Mutational analysis of a minibinder against peptide deformylase

The target is peptide deformylase from Actinomycetota.

Target sequence: MARGDKKEEREKAERETRRKLAQAQIRQFPDPVLRSETRPILEFDEELKALALRMLELADDAVGAGLAAPQIGLLRKFVVISLRDDEPWLAMANPEILQASEETEVGGEGCLSLDILLRSGHSVPVERNVEITVRWQDVEGETHEEVFRDMDARIVQHELDHLNGILTVDRATPEERRSALRILRERIT

Starting minibinder sequence: MPRRGRTSFRAMNFDQLAKSFDRFIEIAENPKSKSRYASMAVIYATYILANMRRVRKKDAADGESPEELEAKLRIIEAKERELAAVTAAR

Here is the predicted structure of the unmutated complex.
């Protein structure tokens, strides 16, 4: 095997290993933690910053656009989200949707806590508001309020659903939900 | 939610990581940048530096010359000093 081919195979295997290690730390349906009540972040200290870093590392290794604290077994109102490649990830404590457009759009979504669906290539069609206004606190406790649109709005709504115990399959049509749950049930046992 | 079409920092080479570090330091230092990103820019720059050290270690295992490895170490150390200065100014 040529040296370049061996290096490429090693790097591919390393990426898959990192993905699997991250996935092993992400709680999977039907783990009840994904449905459990979350509590607000009350202290904005170095521990919260360390949590943000840990969550962004896990999400990056799992090739995710975001991760919510319940997905790693922490019942707190905290998410990390990547919206732009050339900007840092956002960390949102205690996020709240203040306003949502009447206009919606259906789009395919996957979830790191529904890994069986992701690996099966099954995306769930989910209806989301095309524009939302969100208020949140950053890791230093400063309050921000911003409008998100289109794919950004979709990603934010997806992650915030986790803080309310909601998964993509809950928002699918009954037919699509049954299809997704059949796949999940067949692989979980 | 899964990411599409974006490269993980763990898949970036040394030069790509160095450019990303500089971008995030600019965000952290610029008073006109959106302040909501500033605290995460410092955290993320720390993550990038860890990855630059990891990649340098892999480059050594792949047979990169001592001269190139030393040059990369000096770059990492310079960026660590820059990050420390930005962090202290906050």
């Amino acid at each position: 095997m040529a040296r370049g081919d061996k290096k490429e195979e090693r790097e591919k295997a390393e990426r898959e290993t990192r993905r699997k290690l991250a996935q092993a730390q992400i709680r999977q349906f039907p783990d009840p933690v994904l449905r459990s009540e979350t509590r607000p972040i009350l202290e904005f200290d170095e521990e919260l910053k360390a949590l943000a870093l840990r969550m962004l590392e896990l999400a990056d290794d799992a090739v995710g656009a975001g991760l919510a604290a319940p997905q790693i077994g922490l019942l707190r109102k905290f998410v990390v989200i990547s919206l732009r490649d050339d900007e840092p990830w956002l960390a949102m404590a205690n996020p709240e949707i203040l306003q949502a457009s009447e206009e919606t759009e259906v789009g395919g979504e996957g979830c790191l806590s529904l890994d069986i669906l992701l690996r099966s290539g099954h995306s769930v069609p989910v209806e989301r508001n095309v524009e939302i206004t969100v208020r949140w606190q950053d890791v230093e406790g400063e309050t921000h309020e911003e409008v998100f649109r289109d794919m950004d709005a979709r990603i934010v709504q997806h992650e915030l659903d986790h803080l309310n115990g909601i998964l993509t399959v809950d928002r699918a049509t009954p037919e699509e939900r049954r299809s997704a749950l059949r796949i999940l049930r067949e692989r979980i046992t | 939610m899964p990411r599409r079409g974006r490269t993980s920092f763990r898949a970036m080479n040394f030069d790509q990581l160095a450019k990303s570090f500089d971008r995030f330091i600019e965000i952290a230092e610029n008073p006109k940048s959106k302040s909501r990103y500033a605290s995460m820019a410092v955290i993320y720059a720390t993550y990038i530096l860890a990855n630059m050290r990891r990649v340098r270690k892999k480059d050594a295992a792949d047979g990169e010359s001592p001269e190139e490895l030393e040059a990369k170490l000096r770059i990492i150390e310079a960026k660590e000093r820059e990050l420390a200065a930005v962090t202290a100014a906050r």

All structures and effects described here are computational predictions rather than measurements, and real binding may differ.

The first mutant carries the binder mutations M1T and S8N and is predicted to be neutral, so the starting design remains the parent. M1 forms backbone hydrogen bonds with target A65, G66 and E159 and lies against E109, R154, I155 and H158, whereas T1 bonds to the backbone of target G110. N8 loses the hydrogen bond from S8 to target D60. These N-terminal contacts may contribute less than their extent suggests.

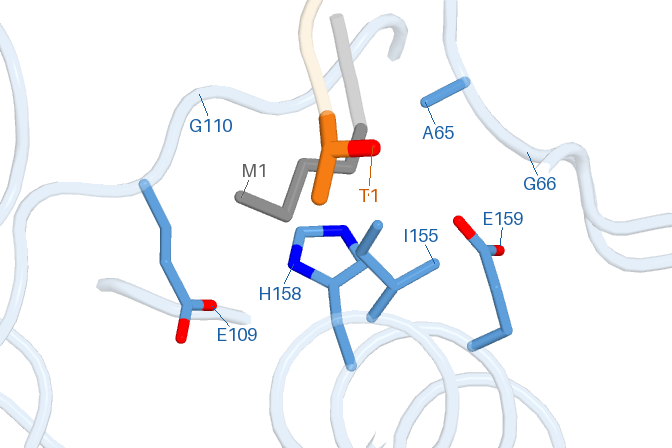
M1T, with the old side chain in gray, the new one in orange and target residues, including A65, G66, G110 and E159, in blue. These views use one predicted model apiece and draw its polar contacts as dashes; the discussion ignores those that don't recur across predictions.

Y37F is also predicted to be neutral and is not kept. The ring still rests on target E87, P88 and L90, but the hydrogen bond to E87 disappears with the hydroxyl group, which therefore seems dispensable.

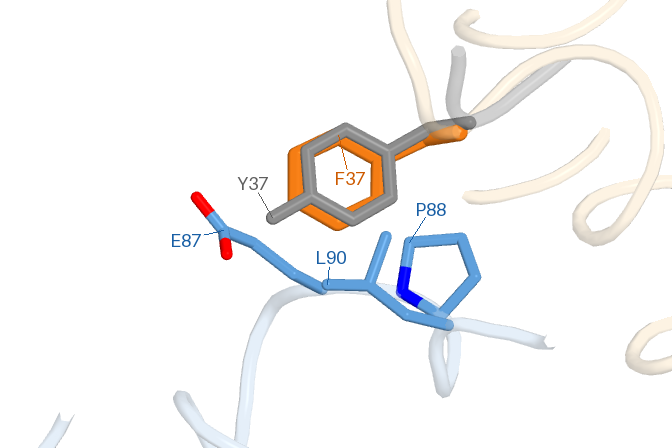
Y37F beside target E87, P88 and L90.

For R3Y with R10S, no real change in binding is expected, and the parent stands. Y3 touches target V63 but gives up the arginine's salt bridge to D60 and hydrogen bonds to V63 and G64. Binder S10 loses a salt bridge to target D61, yet replaces a like-charge approach to target R18 with a backbone hydrogen bond. Losses and gains may cancel.

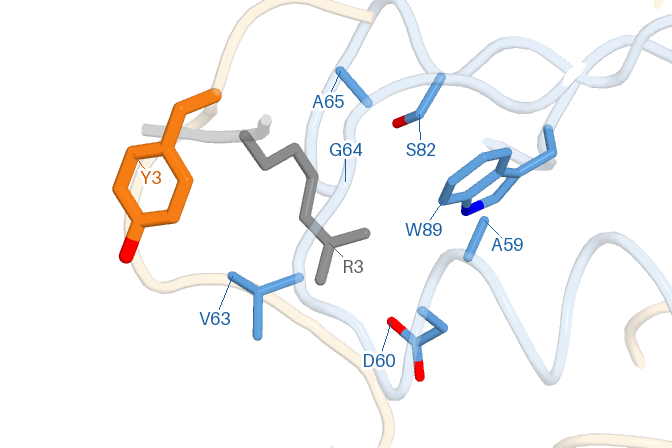
R3Y near target D60, V63, G64 and A65.

The predicted effect of S35A with Y37E is neutral, and neither is retained. Binder position 35 only grazes the target as either residue. E37 abandons the tyrosine's packing and puts a negative charge near target E87. This would ordinarily be unfavorable, and the contacts do not explain the tolerance.

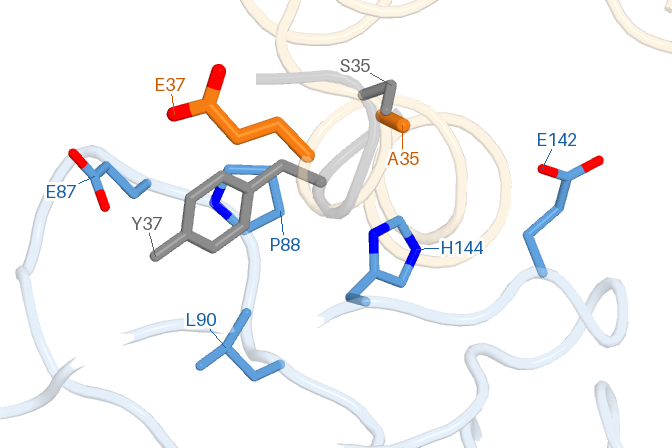
Y37E and S35A with target E87, P88, L90, E142 and H144.

The R10S, Y44Q mutant is predicted to bind more tightly and becomes the parent. Binder S10 again removes a positive charge from beside target R18, and its backbone now bonds to target D60. Q44 preserves the tyrosine's contacts with target L56, P88 and W89 and hydrogen bonds to the W89 backbone. A flexible amide may suit this mix of nonpolar surface and accessible backbone, although neither mutation can be credited alone.

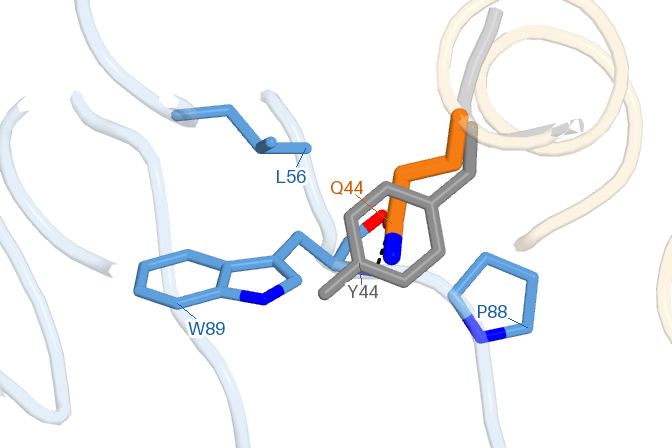
Y44Q among target L56, P88 and W89.

On this new parent, R3Y with I27W is predicted to be deleterious and is discarded. Y3 leaves target D60, V63 and G64 for M151 and I155, while W27 adds target E87 to the existing P88 contact. Lost polar interactions or the bulk of the indole could be responsible, but the earlier tolerance of R3Y cautions against blaming position 3 alone.

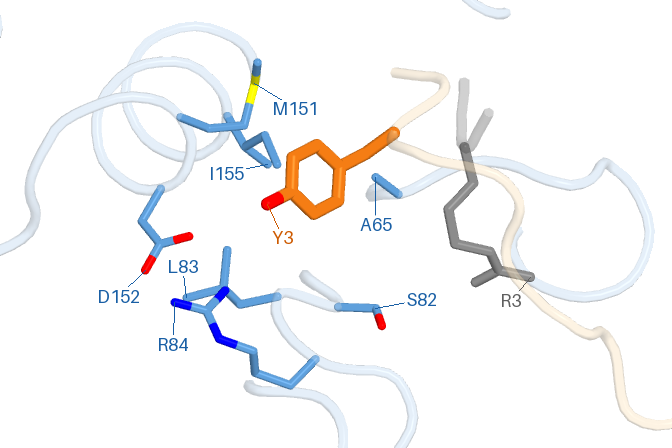
R3Y with target A65, R84, M151 and I155.

R6F is expected to leave binding essentially unchanged and is not adopted. R6 hydrogen bonds to target S82 and pairs with the charge of D85, whereas F6 simply leans on D85. The polar contacts of this binder loop appear to add little, perhaps because water competes for them.

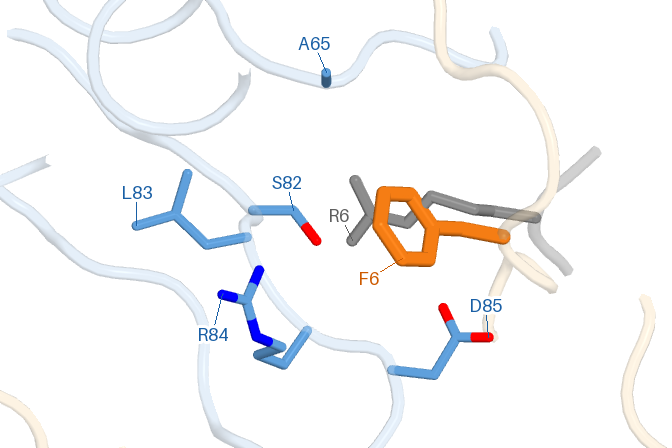
R6F alongside target S82, L83, R84 and D85.

Combining R36L and A41M is predicted to be strongly deleterious, and the parent is retained. In the parent, R36 lies across target L90 and W136 and forms a salt bridge with E146, while A41 sits just within reach of target P88. The mutant cannot be placed reliably on the target, so its contacts are unknown. Loss of the charge pair and crowding at position 41 are both plausible causes.

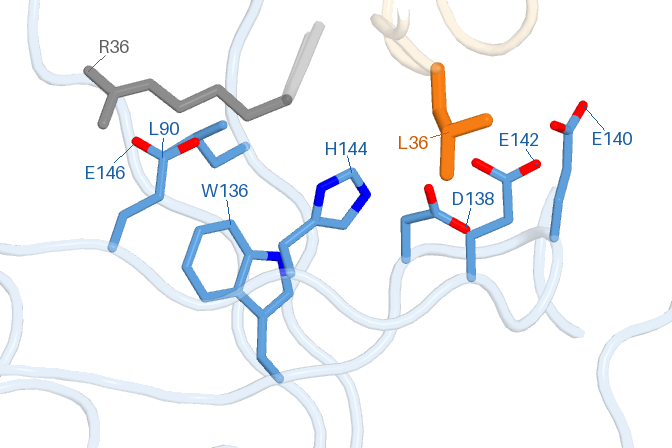
R36L, with the mutant superimposed on the parent's pose, near target L90, W136 and E146.

K58H has a neutral predicted effect and is not carried forward. The salt bridge between K58 and target E14 gives way to a glancing histidine contact, suggesting that this charge pair is not a major anchor.

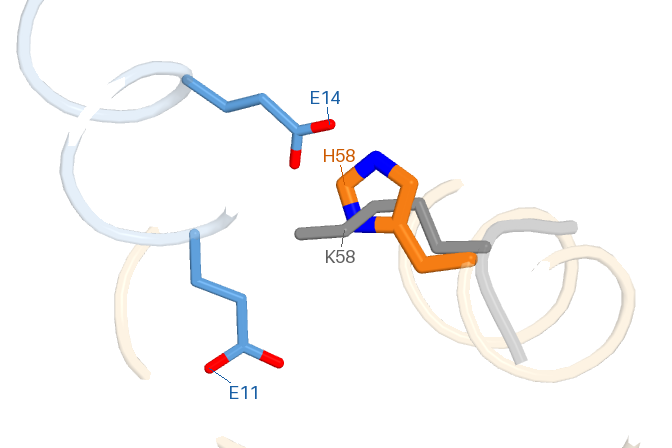
K58H opposite target E11 and E14.

The Q44K mutant is expected to be a weaker binder, so glutamine stays. K44 still touches target W89, but it loses the packing against L56 and P88 and bonds to the backbone of E87 instead of W89. Because this mutation is made alone, it points to a real preference in the prediction: a charged amine probably fits this partly nonpolar site less well than a neutral amide.

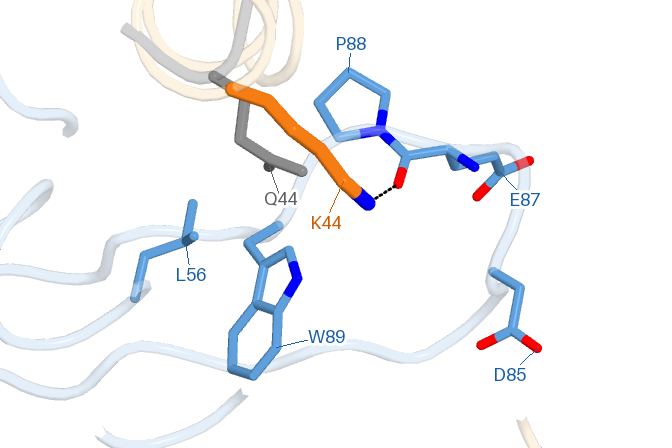
Q44K with target L56, E87, P88 and W89.

M1T together with R6D is predicted to be neutral, leaving the parent in place. T1 retains only a faint contact with target A65, and D6 has no persistent partner, having lost target S82 and D85. Tolerance of both losses again suggests that the binder's N-terminal loop contributes little.

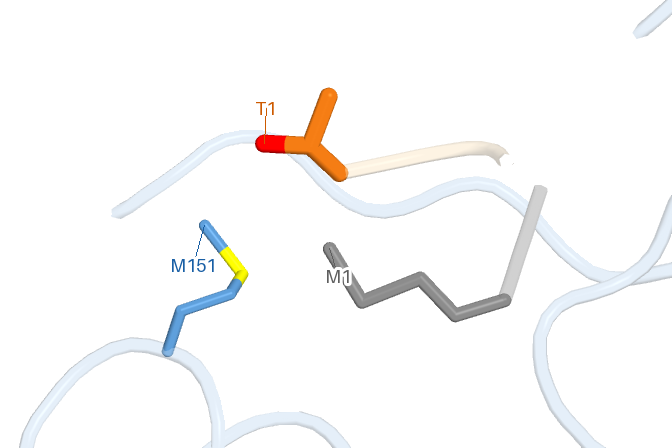
M1T, with the parent superimposed on the mutant's pose, near target M151.

For R23N with I43W, the predicted effect is negative, and both are dropped. N23 keeps the hydrogen bond to the backbone of target D86, though not the packing there. I43 fits against target K49, L53 and V139, whereas W43 contacts E46 and K49. The indole may be too large for the nonpolar patch that isoleucine occupies, but a contribution from R23N cannot be excluded.

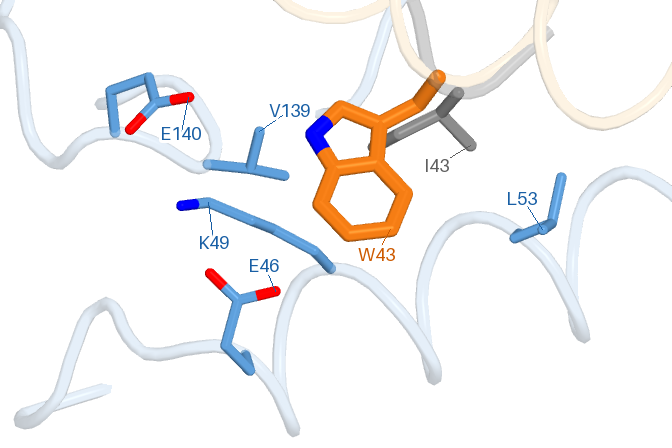
I43W among target E46, K49, L53 and V139.

The R6K, Y37I mutant is expected to bind about as well as the parent and does not replace it. K6 still reaches target S82 and D85, without the salt bridge. I37 retains target P88 but releases E87 and L90, a further sign that position 37 does not need an aromatic ring.

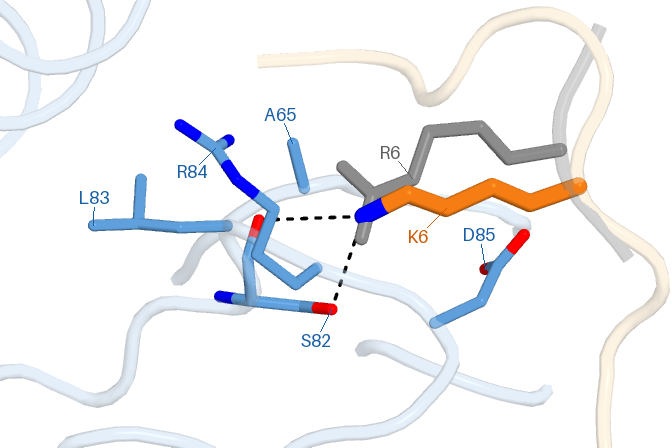
R6K next to target S82, L83, R84 and D85.

With R6H and F24Y, the binder is predicted to bind far more weakly, and the pair is rejected. The binder shifts on the target: H6 has no stable contact, and Y24 meets target E105 and M151, where F24 had rested on E87 and P88. The rearrangement probably underlies the loss, but the contacts do not reveal which mutation provokes it.

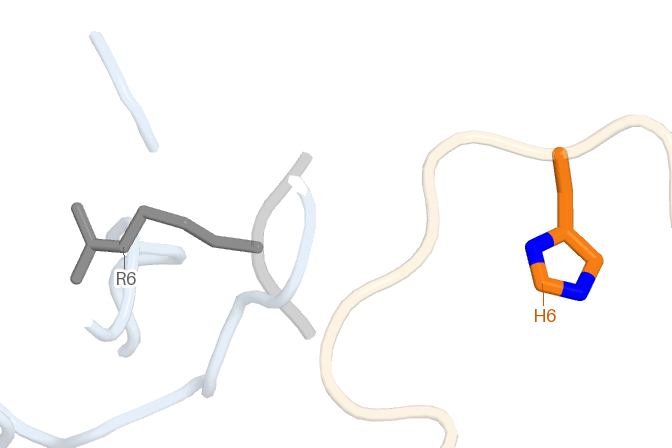
R6H, with the parent superimposed on the mutant's pose and no target residue near enough to be drawn.

Pairing F24Y with Y37I is predicted to be neutral, and the parent is unchanged. Here Y24 stays on target E87 and P88 and adds a hydrogen bond to the E87 backbone, while I37 again touches P88. Tyrosine can thus be accommodated at position 24, so the preceding loss may reflect R6H or that particular combination.

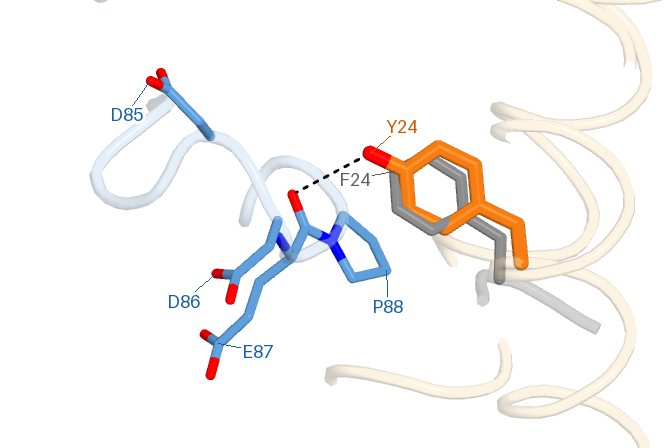
F24Y against target D85, D86, E87 and P88.

F9I with Y37L is predicted to be beneficial, and this mutant becomes the parent. I9 keeps the backbone hydrogen bond to target D60, and L37 retains only P88 among the tyrosine's target partners. Elsewhere, binder S10 gains a hydrogen bond to target D60, and binder S35 bonds to target D138 and E142. The smaller side chains may let neighboring residues settle closer, although their separate contributions are unresolved and Y37I gives no gain in its own pairings.

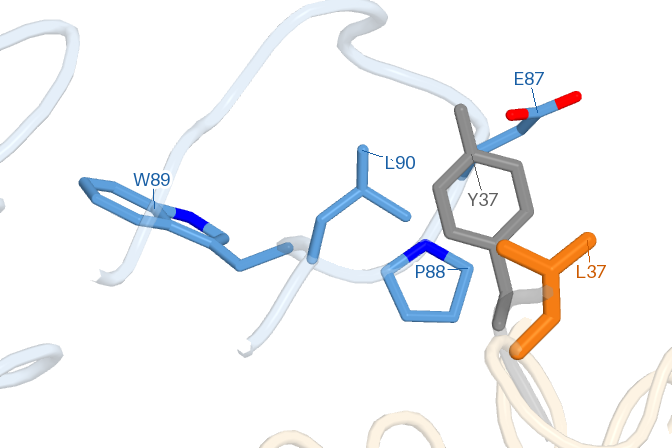
Y37L with target E87, P88, W89 and L90.

The charge reversal D62R has a neutral predicted effect and is not kept. Binder D62 forms a salt bridge with target R10 but lies near target E11. R62 pairs with target E11 and E14 but lies near target R10. On this surface of mixed charge, either residue seems to meet both attraction and repulsion.

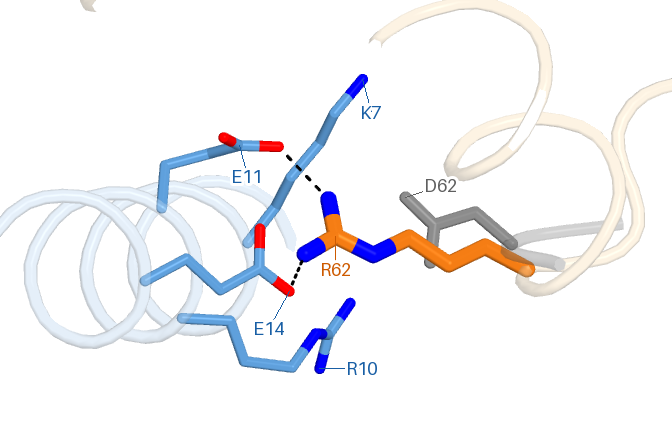
D62R facing target K7, R10, E11 and E14.

The F24M mutant is expected to be a stronger binder and is carried forward. M24 contacts target E87 and P88, as phenylalanine does, and binder Q44 gains packing against P88, while binder R3 and R36 lose contact with target A65 and L90, respectively. Flexible methionine may conform to this target loop better than a rigid ring, though the contacts alone do not establish why.

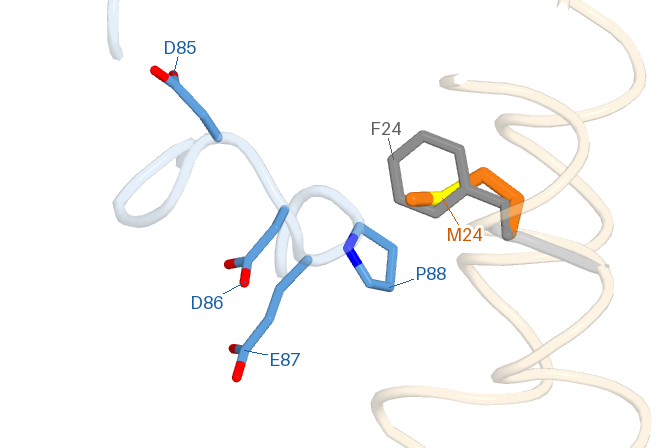
F24M beside target D85, D86, E87 and P88.

The best design overall combines F9I, R10S, F24M, Y37L and Y44Q. It is predicted to bind far more tightly than the starting design, and its interface is modelled with confidence.

Final minibinder sequence: MPRRGRTSISAMNFDQLAKSFDRMIEIAENPKSKSRLASMAVIQATYILANMRRVRKKDAADGESPEELEAKLRIIEAKERELAAVTAAR

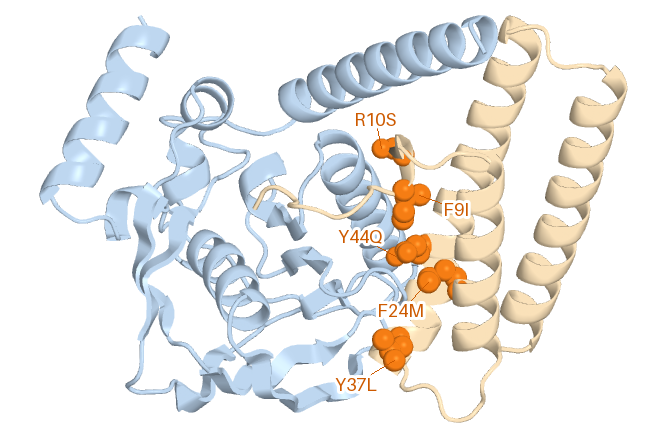
The whole final complex, with the target in pale blue, the binder in pale orange and side chains that differ from the start as orange spheres.

Taken together, the predictions favor a binder whose helices close around the target's E87, P88 and W89 loop and the neighboring helix bearing K49, L53 and L56. The preferred binder residues there are moderate in size: methionine at 24, a neutral glutamine that reaches the target backbone at 44, and, on evidence from double mutants, isoleucine at 27 and 43 and alanine at 41. Position 37 is permissive, with leucine favored in combination with I9. The best design also keeps binder R36 across target W136 and E146, and has a small polar residue at binder position 10, beside target D60 and D61. Binder M40 and Y47 sit within this interface but are untested.

Binder positions 1, 58 and 62 tolerate the substitutions tried, as does position 6 in most cases, so their hydrogen bonds and salt bridges appear secondary. The predictions disfavor lysine at 44 and the combinations that place tryptophan at 27 or 43, and they weigh most heavily against R36L with A41M and R6H with F24Y.